Minibinder mutations against a TACK group NADH:ubiquinone oxidoreductase 30 kDa subunit domain-containing protein

Target sequence: MRELAERVASELGGESGESPGFAWVRVPPEKMLEAARMIREAGLEHVKAVTAIDRPEEGEIEVVYHASSYEPGRRGVLALRTSVPRDDPRLPSLVGVWPSAEYMEREQWEMLGVVFEGHPRLERLLLPEDFEGVHPLRKDYEVRTA

Starting binder sequence: GRSLHFLEFLNLLAHMLAELGEDDSPDAYARARERGDRIVVQFYVGDDVFVYTFDSKDFPDVFEIIQQSVIDRIAENQ

Backbone model:
């Protein structure tokens, strides 16, 4: 995973690093689709998680896709990361690369209002302008966890 | 319904947050829900809000990712 992260970073003008348990690569939001394609072509065909981290002090939301392989014996996770402005949080949808991300992107849109441009369910099911006024983040106050 | 994976995830998450041992905010607790085979969780570390969305089948691996991401973020904020 380290070598793949370094290759993606070098190709797209990003940066890479390593944490215990996963490598990561950070690219600008406009390079996320290209980065995802390189990672998929390297054999990482599954997204385990889509994460958003709201960072109010930096004025950013970080979006992370944790990619892995289904191939037996090929363990490891590559975290593809980017940051978007907190007041206009948008990036291209990666569903065209990883279909497994479809519902995960919808949940992030629902929870934090991150817009995944070109997401197929948003275009098919909703008129963009009318729906944005009814974000279900308000439903989170109805859920009890203890 | 609450699945066994969801209940196990909540237990591990609560343990992780307790080990952070911090009362950084009155509302610094986790909130989570299960929608079909997906788990969605929101929690605070300091002023930051983490939102994870994942398939419950990936639960063991995703918890390790969450834990490490929190460790890394804390290190960044030192």
């Amino acid at each position: 995973m380290r070598e793949l992260a370094e290759r993606v970073a070098s190709e797209l003008g990003g940066e890479s690093g390593e944490s215990p348990g996963f490598a990561w690569v950070r690219v600008p939001p406009e390079k996320m689709l290209e980065a995802a394609r390189m990672i998929r072509e390297a054999g990482l065909e599954h997204v385990k998680a889509v994460t958003a981290i709201d960072r109010p002090e930096e004025g950013e939301i970080e979006v992370v896709y944790h990619a892995s392989s289904y191939e037996p014996g090929r363990r490891g996770v590559l975290a593809l990361r980017t940051s978007v402005p907190r007041d206009d949080p948008r990036l291209p949808s990666l569903v065209g690369v990883w279909p497994s991300a479809e519902y995960m992107e919808r949940e992030q849109w629902e929870m934090l209002g991150v817009v995944f441009e070109g997401h197929p369910r948003l275009e098919r099911l909703l008129l963009p302008e009318d729906f944005e006024g009814v974000h279900p983040l308000r439903k989170d106050y109805e859920v009890r966890t203890a | 319904g609450r699945s066994l994976h969801f209940l196990e995830f909540l237990n591990l998450l609560a343990h992780m947050l307790a080990e952070l041992g911090e009362d950084d905010s009155p509302d610094a607790y986790a909130r989570a829900r299960e929608r079909g085979d997906r788990i969605v969780v929101q929690f605070y570390v300091g002023d930051d809000v983490f939102v994870y969305t994942f398939d419950s089948k990936d639960f063991p691996d995703v918890f390790e990712i969450i834990q490490q991401s929190v460790i890394d973020r804390i290190a960044e904020n030192q």

The target site comprised a strand edge (Ala49 to Arg55), an adjoining helix (Tyr103 to Leu112) and a sheet face around His66. The 78-residue starting binder, initially the current lead, paired its third strand with that edge. All structures and outcomes here were model predictions, and experiments might disagree.

Design 1. The binder received asparagine in place of Asp48, proline in place of Val49 and valine in place of Thr53. These third-strand residues had met target Arg55, Asp54 and Gln108, respectively. The variant was predicted to fall far short of the current lead. No reliable pose emerged, possibly because proline cannot donate a backbone hydrogen bond for strand pairing.

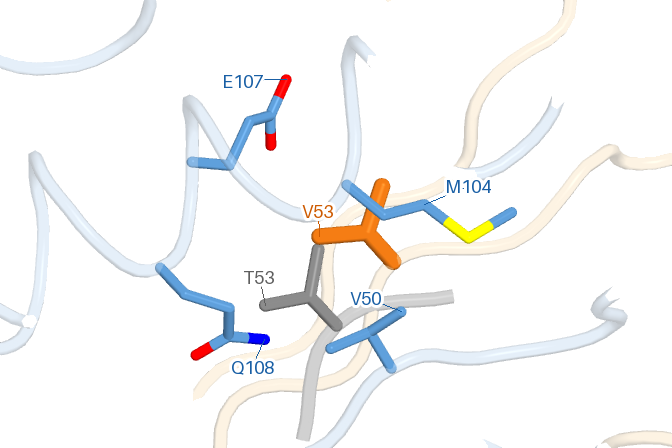
Valine in place of Thr53 near target Val50, Met104, Glu107 and Gln108, with the old side chain gray, the new orange and the target blue. These views use one predicted model apiece and draw its polar contacts as dashes; only those that persist from model to model count as bonds in the text.

Design 2. Valine went in place of both Ala30, a loop residue without steady contacts, and Thr53, which had hydrogen-bonded to target Gln108. The target was engaged better in the model, and this became the current lead. Val30 formed a backbone hydrogen bond with target Val143, while Val53 packed against target Met104, Glu107 and Gln108. Either added pairing or nonpolar packing could have helped.

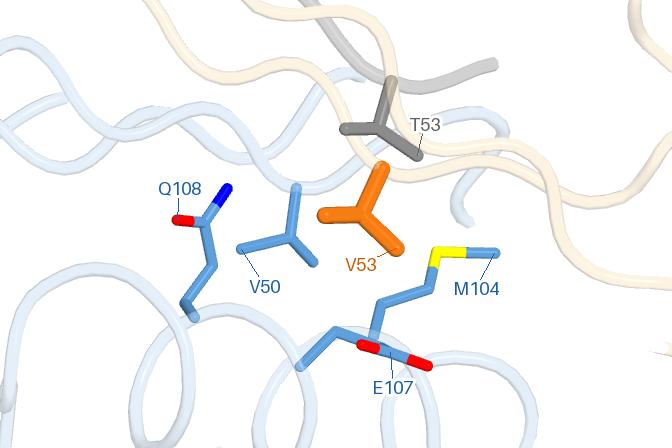
Valine in place of Thr53, with target Val50, Met104, Glu107 and Gln108.

Design 3. Phenylalanine in place of Tyr44, which lacked steady contacts, accompanied threonine in place of Val49, whose backbone paired with target Asp54. Predicted affinity was compromised. The pairing survived and Phe44 stayed uninvolved, so the contacts offered no explanation.

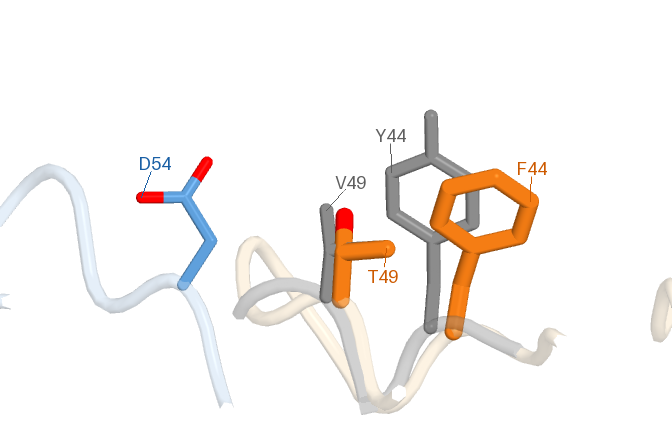
Threonine in place of Val49 and phenylalanine in place of Tyr44, with target Asp54.

Design 4. The mutations were isoleucine in place of Val49, opposite target Asp54, and asparagine in place of second-helix Gln68, which rested on target Pro20. Modelled binding remained comparable. Asn68 added a hydrogen bond to the Pro20 backbone, and Ile49 kept the pairing, as suits a strand-favoring residue.

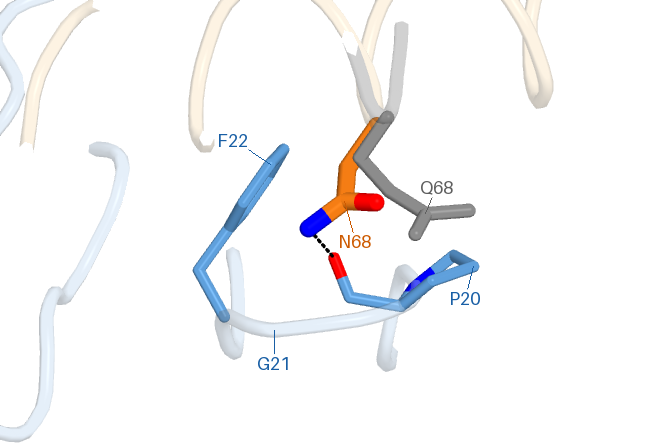
Asparagine in place of Gln68, with target Pro20, Gly21 and Phe22.

Design 5. Valine went in place of first-strand Ala32, paired with target Tyr141, and alanine in place of Val53, which lay against the target helix. Predicted binding was judged equivalent to the current lead's. Both backbone pairings held, while Ala53 no longer reached target Gln108, suggesting that a small side chain sufficed there.

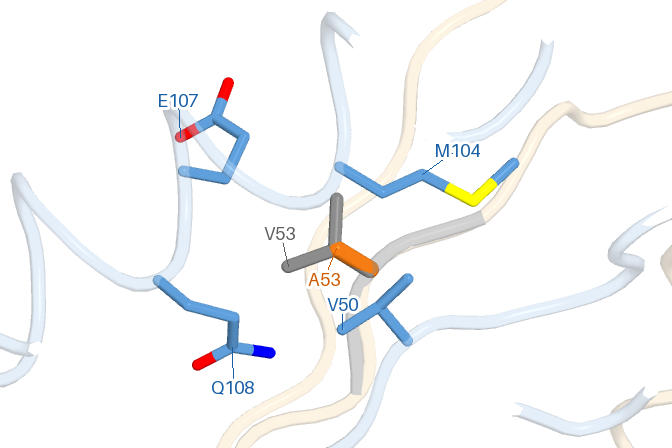
Alanine in place of Val53, with target Val50, Met104, Glu107 and Gln108.

Design 6. Serine in place of first-helix His15, which touched target Thr145, came with methionine in place of Val53, beside target Met104. Computed binding fell sharply. The model could not place the binder confidently; methionine may have been too long to fit between strand and helix.

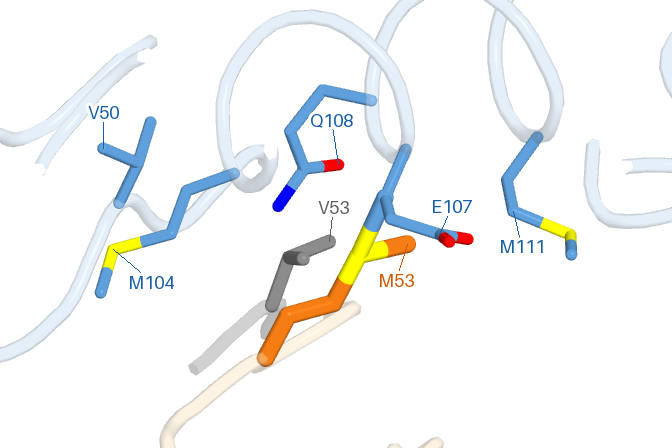
Methionine in place of Val53, with target Met104, Glu107, Gln108 and Met111.

Design 7. The binder took tyrosine in place of Arg38, tryptophan in place of Val51 and methionine in place of Val53. Arg38 had formed a salt bridge with target Glu107, and the valines had packed along the target helix, Val51 against Gln108, Met111 and Leu112. The variant was predicted to underperform the current lead badly. Its pose was uncertain, plausibly because bulky side chains crowded the paired strands.

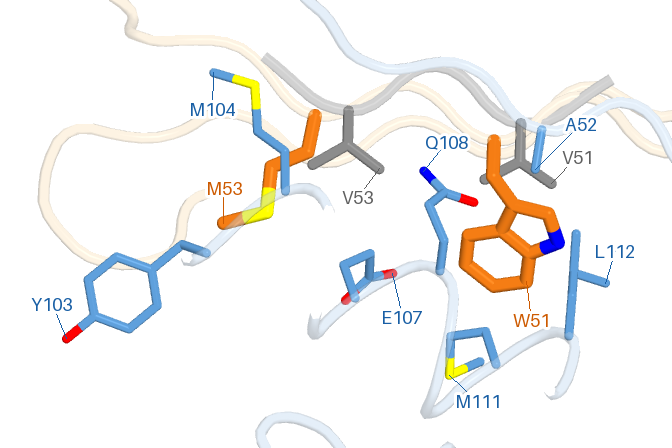
Tryptophan in place of Val51 and methionine in place of Val53, with target Ala52, Met104, Gln108, Met111 and Leu112.

Design 8. Lysine went in place of Ala18, which grazed target Thr145, and methionine in place of second-helix Ile65, which lay on target His66 and Val77. The target was engaged less well in the model. Lys18 found no steady partner, while Met65 kept both neighbors, perhaps fitting less snugly than branched isoleucine.

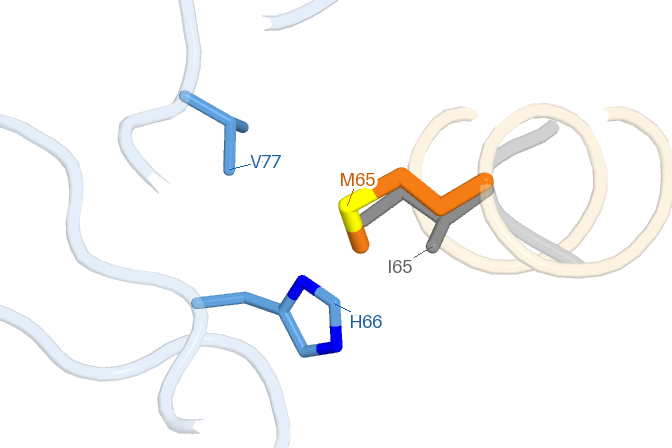
Methionine in place of Ile65, with target His66 and Val77.

Design 9. This combined serine in place of Ala28, tyrosine in place of Arg38 and asparagine in place of Asp61. Ala28 had hydrogen-bonded through its backbone to target Thr145; Arg38 and Asp61 had formed salt bridges with target Glu107 and Lys48. Predicted affinity was reduced. Tyr38 packed against target Tyr103 and Met104, but those hydrogen bonds and salt bridges disappeared, and any of these losses could have mattered.

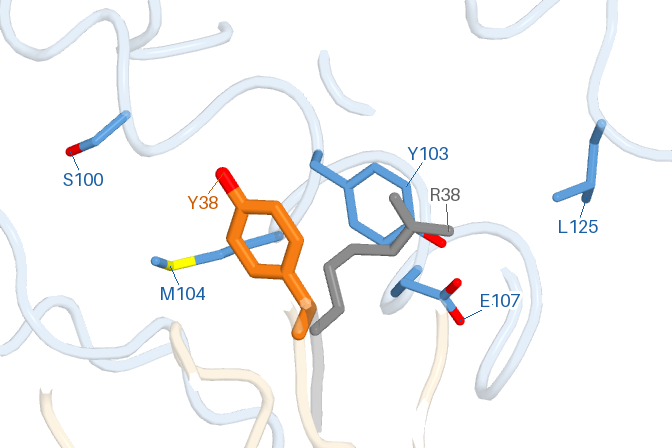
Tyrosine in place of Arg38, with target Tyr103, Met104 and Glu107.

Design 10. Lysine went in place of both Tyr29, which lay against target Glu142 and Arg144, and Ile65, over target His66 and Val77. Modelled binding deteriorated greatly. Lys29 had no steady contact and Lys65 retained only Val77, suggesting that flexible, charged side chains substituted poorly for this packing.

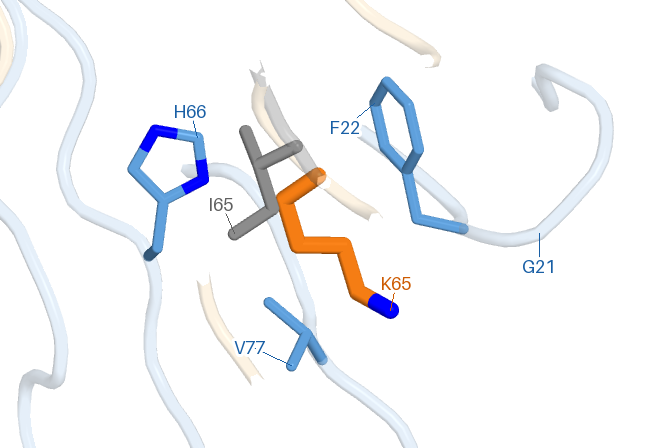
Lysine in place of Ile65, with target Phe22, His66 and Val77.

Design 11. Isoleucine in place of Arg31, which brushed target Tyr141 and Glu142, accompanied asparagine in place of Asp58, a loop residue hydrogen-bonded to target His46 and salt-bridged to Lys48. Predicted binding was judged far worse than the current lead's. Ile31 remained marginal and Asn58 scarcely reached either partner, making the lost negative charge the likelier cause.

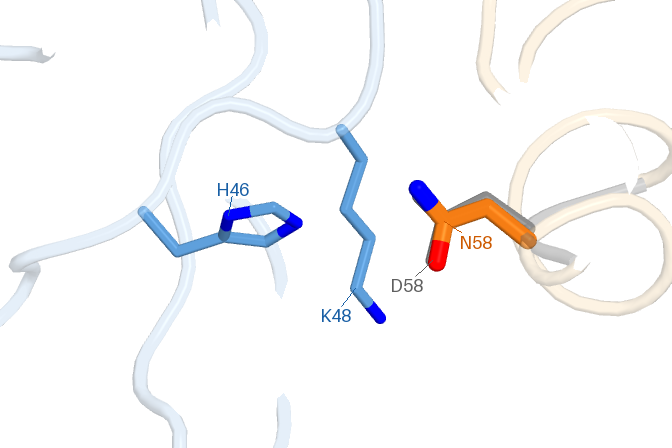
Asparagine in place of Asp58, with target His46 and Lys48.

Design 12. The mutations were lysine in place of Leu10, alanine in place of Glu34 and aspartate in place of Arg35. Leu10 had touched target Tyr141 and Val143, Glu34 had hydrogen-bonded to target Lys139 and Tyr141, and Arg35 had engaged target Glu107 and Leu125. Computed binding stayed level. None of the replacements made steady contact, so those interactions seemed dispensable, although binder Arg73 gained a possibly compensating salt bridge with target Glu58.

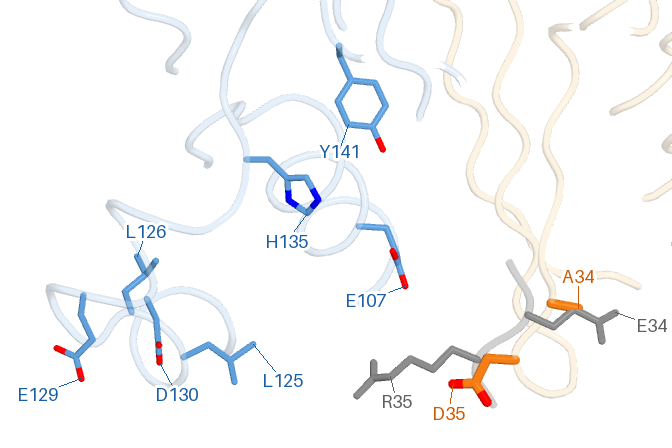
Aspartate in place of Arg35 and alanine in place of Glu34, with target Glu107, Leu125 and Tyr141.

Design 13. The binder received serine in place of Ala32, asparagine in place of Asp48 and lysine in place of Tyr52, residues that had packed against target Tyr141, Arg55 and Thr51, respectively. It was predicted to perform far below the current lead. No dependable pose was found. Losing the aromatic ring or the acid beside Arg55 may have hurt; both designs carrying Asn48 fared this way, though neither isolated it.

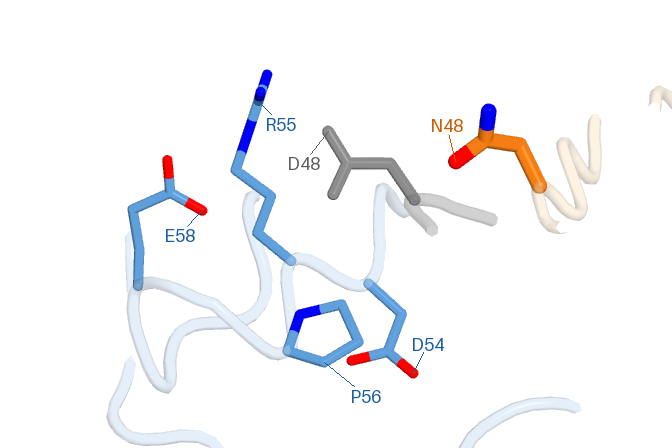
Asparagine in place of Asp48, laid onto the earlier design's pose, with target Asp54, Arg55, Pro56 and Glu58.

Design 14. Threonine went in place of both Val40 and Val49, and phenylalanine in place of Tyr52; these had met target Glu107, Asp54 and Thr51, respectively. The target was engaged better in the model, and this became the current lead. Thr40 hydrogen-bonded to Glu107, while Thr49 and Phe52 kept their predecessors' contacts. A hydroxyl plausibly suited that acidic neighbor, though no mutation was tested alone.

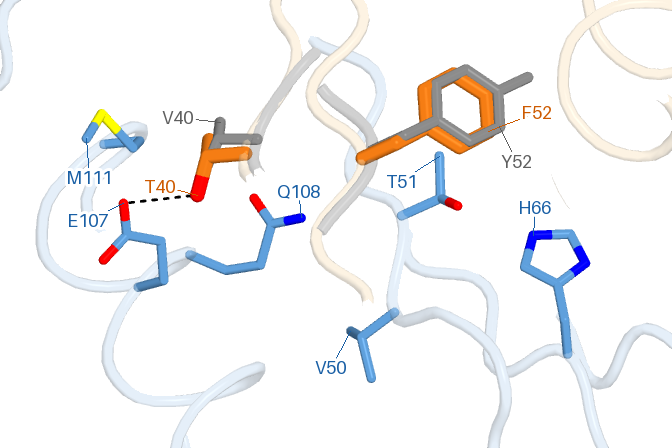
Phenylalanine in place of Tyr52 and threonine in place of Val40, with target Thr51, His66, Glu107 and Met111.

Design 15. This combined arginine in place of His15, lysine in place of Asp47 and isoleucine in place of Phe50. His15 now lacked steady contacts, Asp47 sat near like-charged target Glu57, and Phe50 packed on target Ile53. Predicted affinity was severely compromised. Lys47 formed a salt bridge with Glu57 and Ile50 still touched Ile53, but binder residues 53 to 55 lost contacts with target Tyr103. Removing the ring may have unsettled the strand.

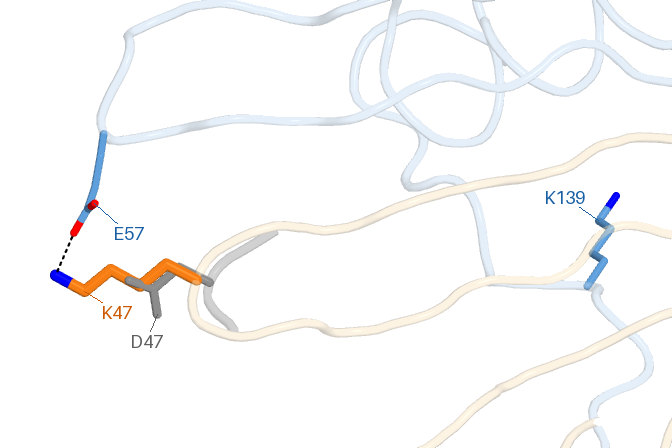
Lysine in place of Asp47, with target Glu57 and Lys139.

Design 16. Histidine went in place of Arg38, now against target Tyr103 and near like-charged Arg106, and glutamate in place of Asp72, hydrogen-bonded to target Ser19. Modelled binding remained comparable. His38 packed against target Tyr103 and Met104, and Glu72 added a salt bridge with target Arg81. Lost hydrogen bonds from the binder backbone to Tyr103 may have offset these gains.

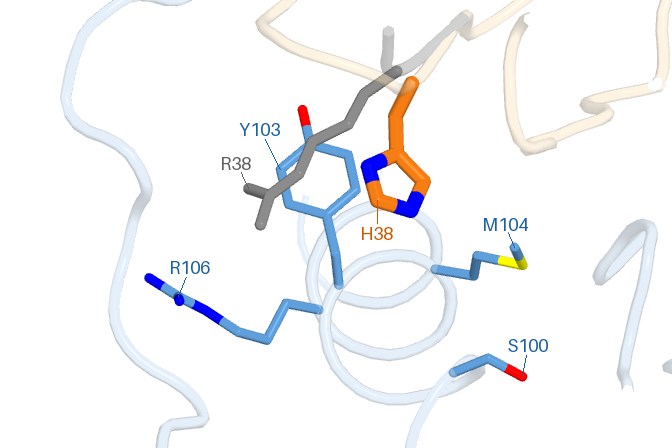
Histidine in place of Arg38, with target Tyr103, Met104 and Arg106.

Design 14 was best overall, with a confidently modelled interface and far better predicted binding than the start. It carried Val30, Thr40, Thr49, Phe52 and Val53.

Final binder sequence: GRSLHFLEFLNLLAHMLAELGEDDSPDAYVRARERGDRITVQFYVGDDTFVFVFDSKDFPDVFEIIQQSVIDRIAENQ

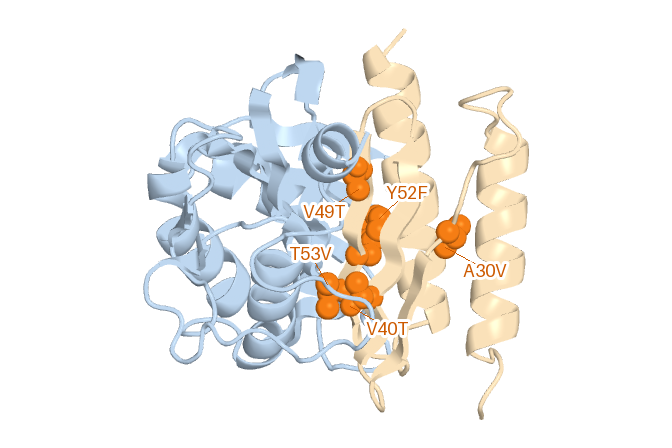
The final complex, with the target pale blue, the binder pale orange and side chains differing from the start as orange spheres.

The predictions favored backbone pairing of binder positions 49, 51 and 53 with target Asp54, Ala52 and Val50. They favored compact side chains at 51 and 53 against the target helix, aromatic rings at 50 and 52 over target Ile53 and Thr51, and threonine at 40 facing target Glu107. Around that core, they preferred aspartates at 58 and 61 for target Lys48, aspartate at 48 beside target Arg55, and isoleucine at 65 over target His66 and Val77. Proline at 49, bulky replacements at 51 or 53, lysine at 52 or 65 and neutralizing those aspartates all looked best avoided, although each came with other mutations. An added peripheral salt bridge did not by itself ensure better predicted binding.